Client: The target is a stress-response A/B barrel domain-containing protein from Bacillota: MVKHVVCMKFKDRGEAPKIAQMLRSLVGKVPTLLSMEVGLDYMQSQRSYDLVLIATYASREALDAYSVHPEHKKVQEYIHGVREAVVAVDYEY

The starting nanobody, numbered sequentially like the target, is: QVQLQESGGGLVQPGGSLRLSCAASGRTSSIYVMSWFRQAPGKEREFVAVASWRSDSTFYADSVQGRFTVSRDDAKNTVYLQMNSLKPEDTAVYYCAITALVTEDRFELYWGQGTQVTVSA

A model of the two together, with the target as the first chain:
């Protein structure tokens, strides 16, 4: 199993609810996305990001299939235009 | 609150076929994805196949591509795994799993209890 954890900071944090909805919409459209939690940050401190994605995939190959999937690419293109920063950790478990 | 029941496992000779079923009951409207995993003795659980409930999309592990086919019956909330050209290496406990909506922001993976498939001469 692979855990994919991504934190995003947007140029305008008001984008975060829309991005969360776009990410939620991928469940079922991209079959290799086996679990997902999206959280919006409430702390808003100097070190805070705006949104976290926590997702699970069956394998490294399954995460790769998700990454290139047309539906994910549409969401990724929108995010690219509005993001200020992104950090990620991917691990097997 | 979804219950999963796998069935259709058994003993088969190499080259043979089996059809596994996974029936979901309870809060089945929350189901988005159904998948198959397997675990051979002494090995980690590995992915086999997945079918989406939201689209016609499927995805297979390389080791089963072309031999195994997932299908579903939406009216029965059941997914099938048709296994053809079975090999001794396919011997394992096969698990059904579902991806279900828990809250607006969370989808979780739930596991069945498994069904044994044995491929031997």
């Amino acid at each position: 199993m692979v855990k994919h954890v991504v934190c995003m900071k947007f140029k305008d944090r008001g984008e975060a609810p829309k991005i969360a909805q776009m990410l939620r919409s991928l469940v079922g459209k991209v079959p290799t996305l086996l679990s997902m939690e999206v959280g919006l940050d409430y702390m808003q401190s100097q070190r805070s990001y705006d949104l976290v994605l926590i997702a699970t995939y069956a394998s490294r190959e399954a995460l790769d299939a998700y990454s290139v999937h047309p539906e994910h690419k549409k969401v990724q293109e929108y995010i690219h235009g509005v993001r200020e920063a992104v950090v990620a950790v991917d691990y097997e478990y | 609150q979804v219950q999963l029941q796998e069935s259709g496992g058994g003993l088969v000779q190499p080259g043979g076929s089996l059809r596994l079923s996974c029936a979901a009951s309870g809060r089945t409207s929350s189901i988005y994805v159904m998948s198959w995993f397997r675990q051979a003795p002494g090995k980690e659980r590995e992915f086999v196949a997945v079918a989406s409930w939201r689209s016609d999309s499927t995805f297979y592990a390389d080791s089963v591509q072309g031999r195994f086919t997932v299908s579903r019956d939406d009216a029965k909330n059941t997914v099938y795994l048709q296994m053809n050209s079975l090999k001794p290496e396919d011997t394992a406990v096969y698990y059904c799993a579902i991806t279900a909506l828990v809250t607006e922001d969370r989808f979780e993976l739930y596991w069945g209890q498994g069904t044994q498939v044995t491929v031997s001469a």

Consultant: Every structure and outcome here is a model's prediction, plausible but unconfirmed by measurement.

Client: The first step puts isoleucine in place of the binder's Val33 and serine in place of Thr103. Is that a help, a hindrance, or neither?

Consultant: A predicted hindrance. In CDR1, Val33 grazes the target's Gly28, Pro31, Leu33 and Leu34, while the larger isoleucine rests against Gly28 and Pro31. Position 103, in CDR3, makes no lasting contact either way. The contacts don't explain the decline, and neither replacement is kept.

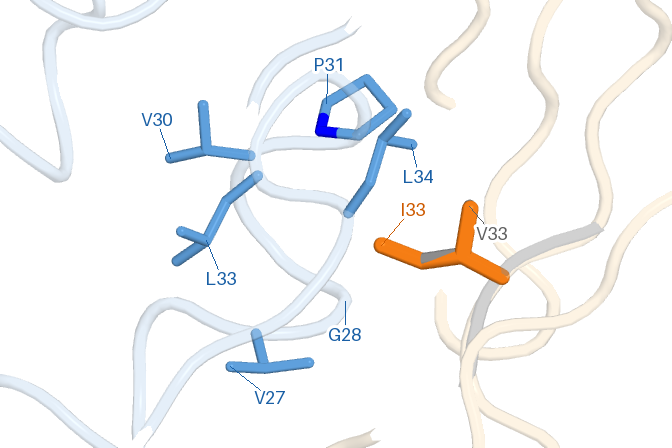
Isoleucine in place of Val33 near target Gly28 and Pro31, with the old side chain gray, the new one orange and target residues blue. Only one of the repeated predictions is pictured each time, with dashes for its possible hydrogen bonds; the text goes by what most predictions agree on, which may be fewer bonds.

Client: Where does methionine in place of Thr99 land relative to the parent, the best design so far?

Consultant: Far below it, by prediction. Thr99 in CDR3 lies against target Leu34 and hydrogen-bonds to its backbone. Methionine is longer and has no hydroxyl, which may spoil that fit, but the variant cannot be placed reliably on the target.

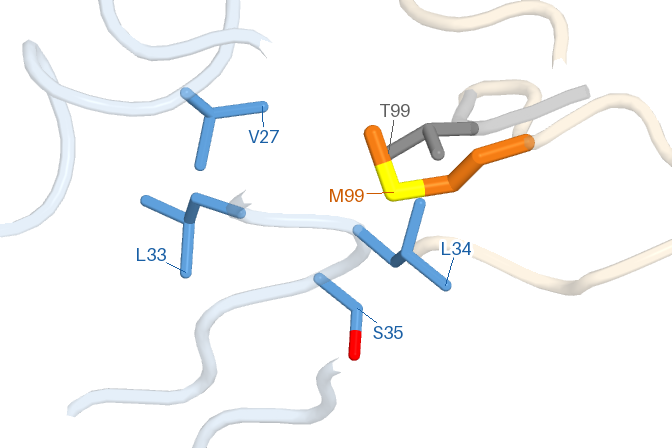
Methionine in place of Thr99, near target Leu33, Leu34 and Ser35.

Client: Summarise the binding consequence of tyrosine in place of Phe107.

Consultant: Greatly reduced predicted binding. This CDR3 ring sits against the target's Val27 and Met36. Tyrosine keeps Val27 and the backbone hydrogen bond with Met36 but loses the packing against Met36, suggesting that a hydroxyl is unwelcome on this greasy patch. A new bond from binder Arg54 to the target's Val27 backbone doesn't compensate.

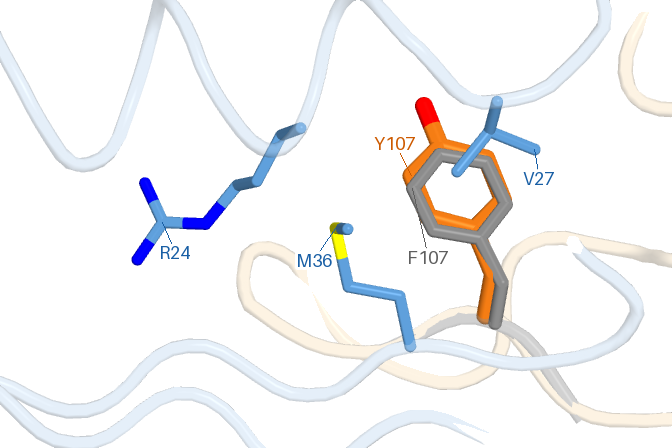
Tyrosine in place of Phe107, beside target Arg24, Val27 and Met36.

Client: Is arginine in place of Glu104 bad news for binding?

Consultant: No, the prediction is good news, and this becomes the parent. Both residues lean on target Arg24 from CDR3, but arginine also hydrogen-bonds to it through its own backbone. That bond may outweigh the cost of bringing two positive charges together.

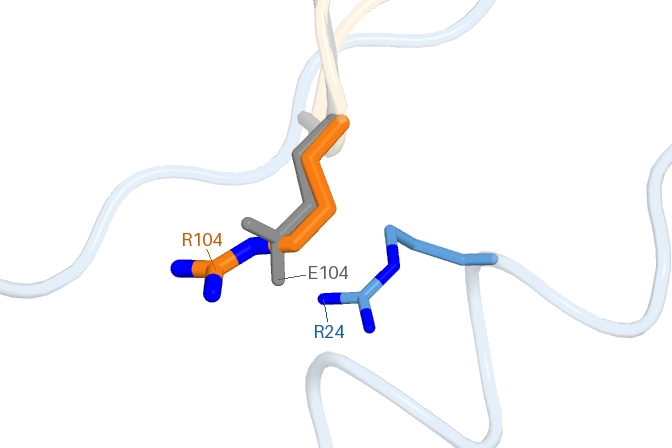
Arginine in place of Glu104, beside target Arg24.

Client: What is your verdict on glutamine in place of Leu109?

Consultant: A large hindrance in the model. Leu109 in CDR3 only brushes the target's Met1, Leu34 and Ser35, whereas glutamine settles against Leu34. A polar amide may be a poor partner for that hydrophobic side chain.

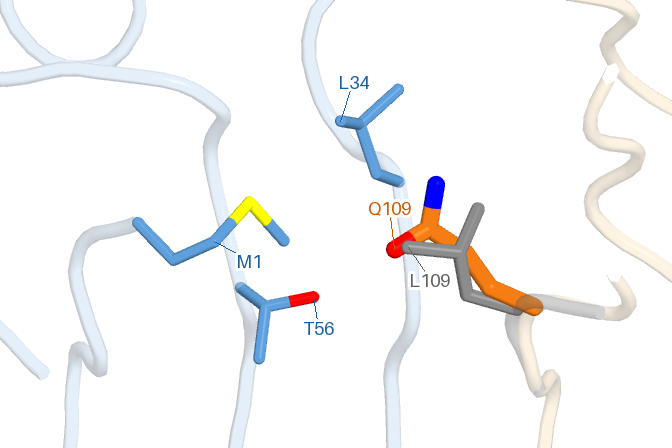
Glutamine in place of Leu109, near target Met1 and Leu34.

Client: Where does tyrosine in place of Ser52 land against the parent?

Consultant: It is predicted far below. The small Ser52 in CDR2 hydrogen-bonds to the backbone of target Gly28. A bulky ring probably cannot put its hydroxyl in the same spot, though the model finds no trustworthy arrangement for this complex.

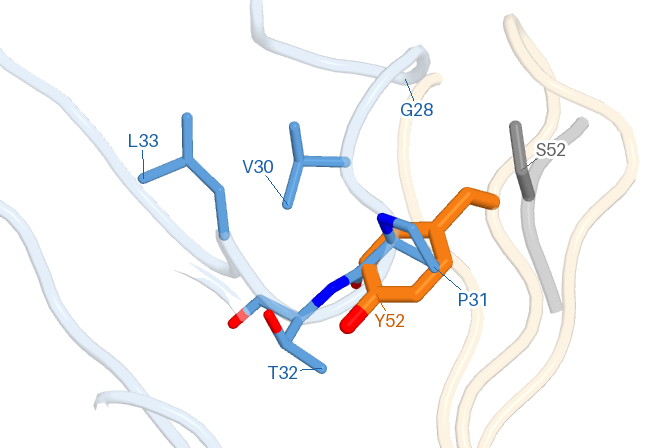
Tyrosine in place of Ser52, overlaid on the parent's pose near target Gly28 and Pro31.

Client: Sum up the effect of alanine in place of Tyr32, valine in place of Phe59 and isoleucine in place of Thr99.

Consultant: Much weaker expected binding. In the parent, Tyr32 in CDR1 covers target Val27 and Gly28, Phe59 in CDR2 covers target Thr32, Ala62 and Ala65, and Thr99 bonds to target Leu34. Two rings and that bonding hydroxyl go at once, so no single replacement can be blamed, and the new contacts are uncertain.

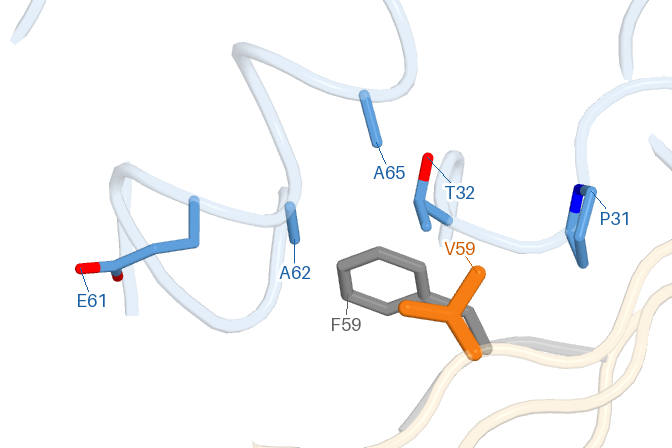
Valine in place of Phe59, overlaid on the parent's pose near target Thr32, Ala62 and Ala65.

Client: Is alanine in place of Phe107 bad news?

Consultant: Yes, very bad for predicted binding. The parent's ring touches the target's Arg24, Val27 and Met36. Alanine retains only Val27 and the backbone bond with Met36, although binder Phe59 picks up target Glu61. A methyl group seems too small to cover the patch.

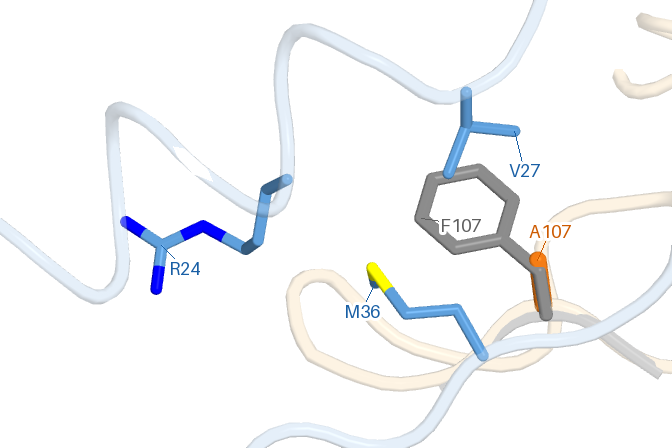
Alanine in place of Phe107, beside target Arg24, Val27 and Met36.

Client: Do leucine in place of Tyr32, asparagine in place of Ser57 and phenylalanine in place of Arg104 help or hinder?

Consultant: They are predicted to hinder greatly. Asn57 in CDR2 stays against target Pro31 and adds a bond to the Lys29 backbone, and some packing appears elsewhere. However, binder positions 32 and 54 both lose target Gly28, and Phe104 hardly reaches target Arg24. The losses may outweigh the gains, but this step cannot separate them.

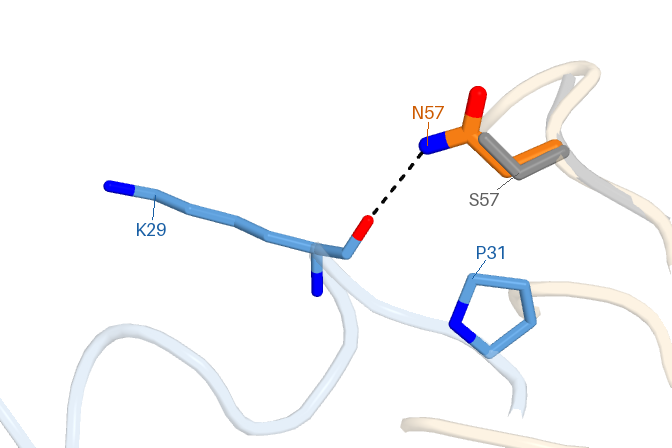
Asparagine in place of Ser57, near target Lys29 and Pro31.

Client: Where does a variant with arginine in place of Tyr32 and serine in place of Asp105 land?

Consultant: Far below the parent, as modelled. Arg32 keeps target Val27 but loses Gly28. In CDR3, Ser105 keeps the backbone bond with target Val38 but, being neutral, cannot replace aspartate's salt bridge to target Arg24. Binder Phe107 also loses its packing against target Met36. Either replacement could be responsible.

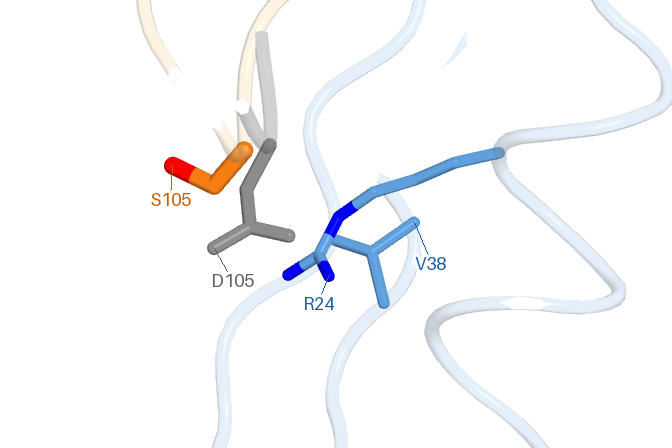
Serine in place of Asp105, near target Arg24 and Val38.

Client: What is the binding consequence of tyrosine in place of Arg104?

Consultant: Reduced binding, by prediction. Tyrosine still lies against target Arg24 and avoids the like-charge pairing, but it hydrogen-bonds through its side chain where arginine uses its backbone. The contacts give no clear reason for the drop, and Arg104 stays.

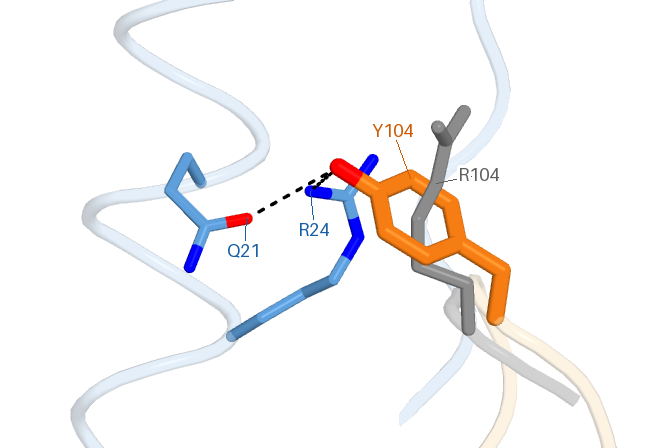
Tyrosine in place of Arg104, near target Gln21 and Arg24.

Client: Are threonine in place of Ser55 and glutamate in place of Ser57 bad news?

Consultant: No, they are good news in the model, and both CDR2 replacements enter the parent. Position 55 only skims target Gly28 before and after. Glu57 keeps target Pro31 and reaches His69, touching it and forming a hydrogen bond, which plausibly contributes, although the pair is never separated. Binder Val33 and Phe59 also gain packing, while Arg104 loses its backbone bond.

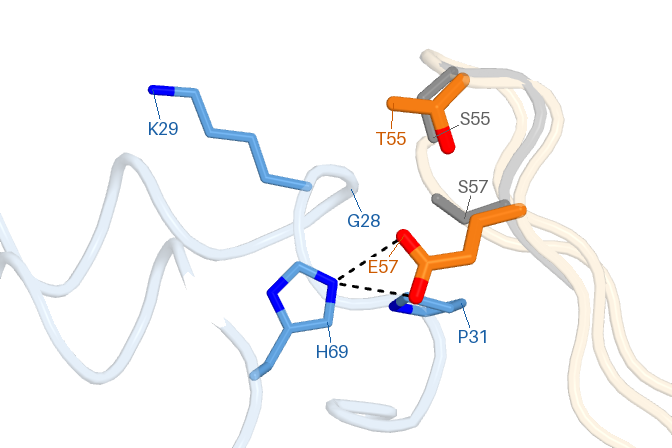
Glutamate in place of Ser57 and threonine in place of Ser55, near target Gly28, Pro31 and His69.

Client: Give me your verdict on asparagine in place of Val33, leucine in place of Trp53 and leucine in place of Asp105.

Consultant: A predicted help, and all three carry forward. Asn33 stays against target Pro31, and its amide adds hydrogen bonds to the backbone of Pro31 and Leu33, which valine's side chain cannot make. Leu105 trades the salt bridge for packing against target Ala20, Arg24 and Val38, keeping the backbone bond with Val38. Position 53 in CDR2 has no stable contact either way.

Elsewhere in the binder, Arg104 regains its backbone bond as its side chain leaves target Arg24, and Glu57 keeps its bond to target His69 with less packing. Positions 33 and 105 look the likeliest contributors, but neither is isolated.

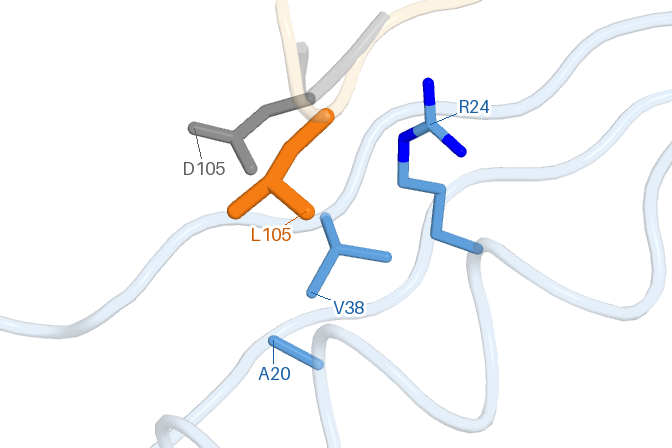
Leucine in place of Asp105, near target Ala20, Arg24 and Val38.

Client: Where does tyrosine in place of Phe107 land relative to this new parent?

Consultant: Below it, the model says. Tyrosine holds on to target Arg24 and Val27 and keeps the backbone bond, but again loses the packing against Met36. Binder Leu105 also sheds packing, and Arg104 its backbone bond. The site appears to prefer a wholly nonpolar ring.

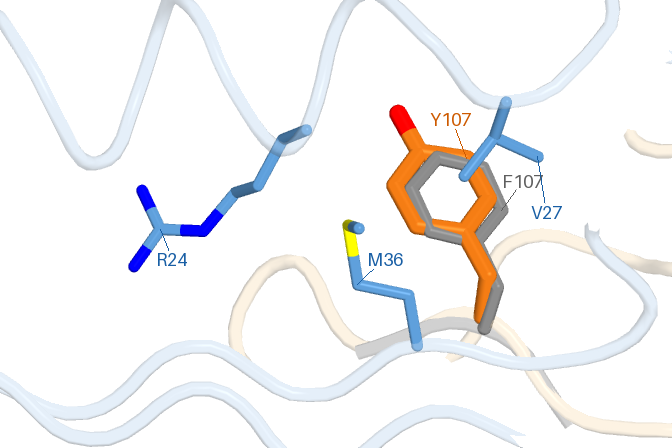
Tyrosine in place of Phe107, beside target Arg24, Val27 and Met36.

Client: Summarise what phenylalanine in place of Leu109 does to binding.

Consultant: It sharply reduces predicted binding. The ring presses on target Met1 and Leu34, which leucine only grazes. Meanwhile Leu105 loses its packing against target Ala20 and Val38, and Arg104 its bond to target Arg24. Extra bulk here may unseat the rest of CDR3.

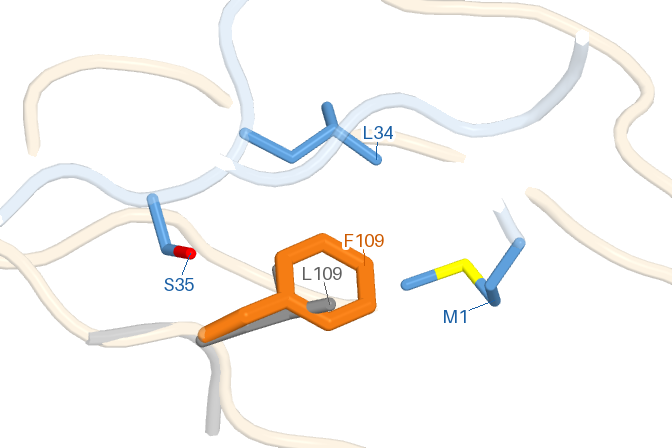
Phenylalanine in place of Leu109, near target Met1, Leu34 and Ser35.

Client: Is it bad news to have aspartate in place of Asn33, proline in place of Ala51 and lysine in place of Arg54?

Consultant: Yes, the prediction is very bad, with no dependable placement on the target. Aspartate cannot donate hydrogen bonds to the target backbone as Asn33 can. Proline might distort CDR2, where Ala51 lightly touches target Pro31, and lysine might not match Arg54's fit against target Gly28. Any of these could matter.

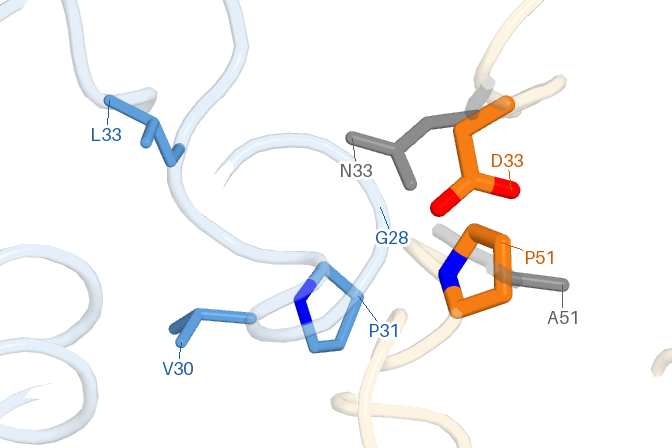
Aspartate in place of Asn33 and proline in place of Ala51, overlaid on the parent's pose near target Pro31 and Leu33.

Client: Is glycine in place of Arg54 a help, a hindrance, or neither?

Consultant: A major hindrance, as computed. Arg54 lies against target Gly28, which glycine scarcely meets. Binder Ser52 gains contact with target Pro31, but Asn33, Arg104 and Leu105 each lose an interaction. Removing the side chain may both uncover Gly28 and loosen CDR2.

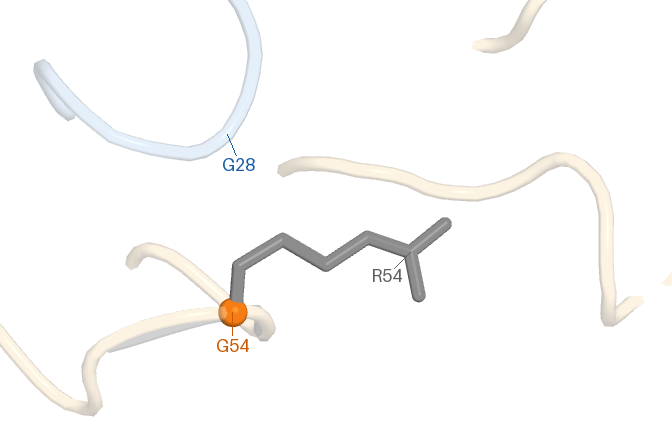
Glycine in place of Arg54, beside target Gly28.

Client: Where do proline in place of Leu101 and glycine in place of Leu105 leave the design?

Consultant: Below the parent in predicted binding. Position 101 in CDR3 gives up a faint touch on target Arg24. Gly105 loses leucine's packing and the backbone bond with target Val38. Binder Arg104 and Phe107 lose contacts too, though Leu109 gains target Leu34. Lost hydrophobic surface and an altered loop shape are both plausible causes.

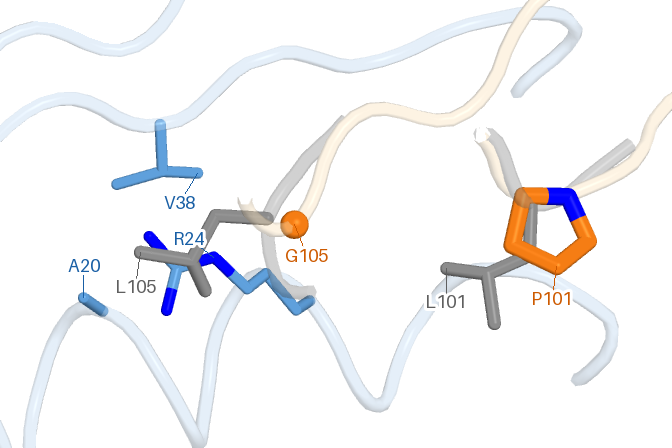
Glycine in place of Leu105 and proline in place of Leu101, with target Ala20, Arg24 and Val38.

Client: Sum up the effect of lysine in place of Glu57, glutamine in place of Arg104 and glutamine in place of Glu108.

Consultant: Greatly reduced expected binding. Lys57 keeps target Pro31 but loses the hydrogen bond to His69. In CDR3, Gln104 preserves the backbone bond to target Arg24, and position 108 still just skims target Ser35. Binder Ser52, Thr55 and Trp111 gain contacts without rescuing it. The lost bond is a suspect, but all three replacements also change charge.

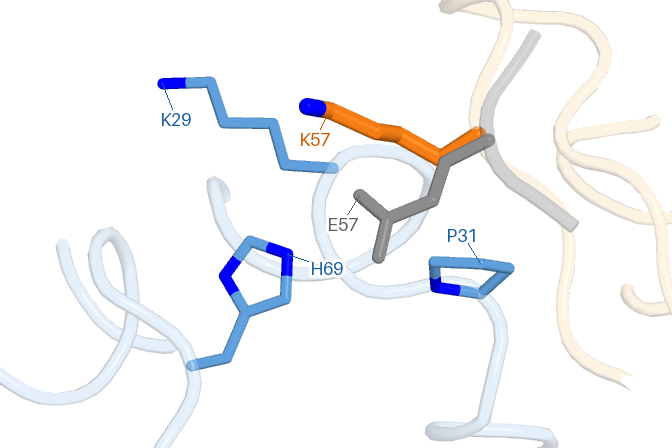
Lysine in place of Glu57, near target Lys29, Pro31 and His69.

Client: Which design comes out best overall?

Consultant: The one carrying Asn33, Leu53, Thr55, Glu57, Arg104 and Leu105, predicted to bind far better than the start and with a confidently modelled interface: QVQLQESGGGLVQPGGSLRLSCAASGRTSSIYNMSWFRQAPGKEREFVAVASLRTDETFYADSVQGRFTVSRDDAKNTVYLQMNSLKPEDTAVYYCAITALVTRLRFELYWGQGTQVTVSA

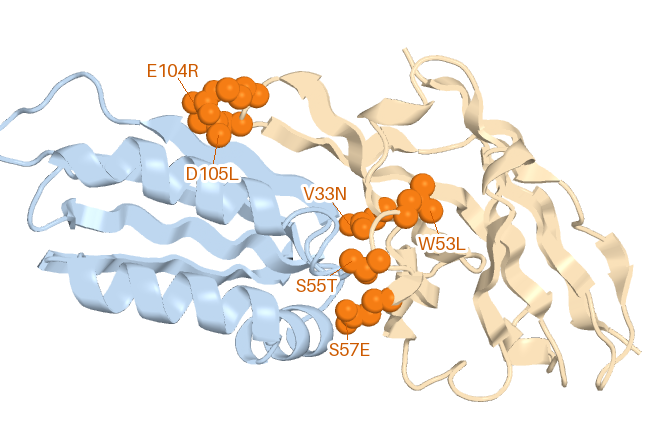
The whole final complex, with the target pale blue, the binder pale orange and side chains that differ from the start as orange spheres.

Client: What does this target want from a binder?

Consultant: The predictions favor a CDR3 that pairs its backbone with target Met36 and Val38 and covers the neighboring surface with nonpolar side chains. Phe107 is the clearest case, beating both tyrosine and alanine, while Leu105 has support only in combination. They also favor a small hydroxyl-bearing Thr99, arginine at 104 and a lightly touching Leu109.

Along the target's stretch from Val27 to Leu33, they favor compact hydrogen-bond donors at binder Asn33 and Ser52, with Tyr32, Val50 and Arg54 packed around them and Glu57 reaching target His69. The binder's aromatic Phe59 covers target Thr32, Ala62 and Ala65, and its framework Phe37 and Phe47, never varied, meet target Ala58.

They disfavor larger side chains at binder positions 52, 99 and 109, glutamine at 109 and glycine at 54. An added contact is not enough by itself, since several variants gain one and are still predicted to bind worse.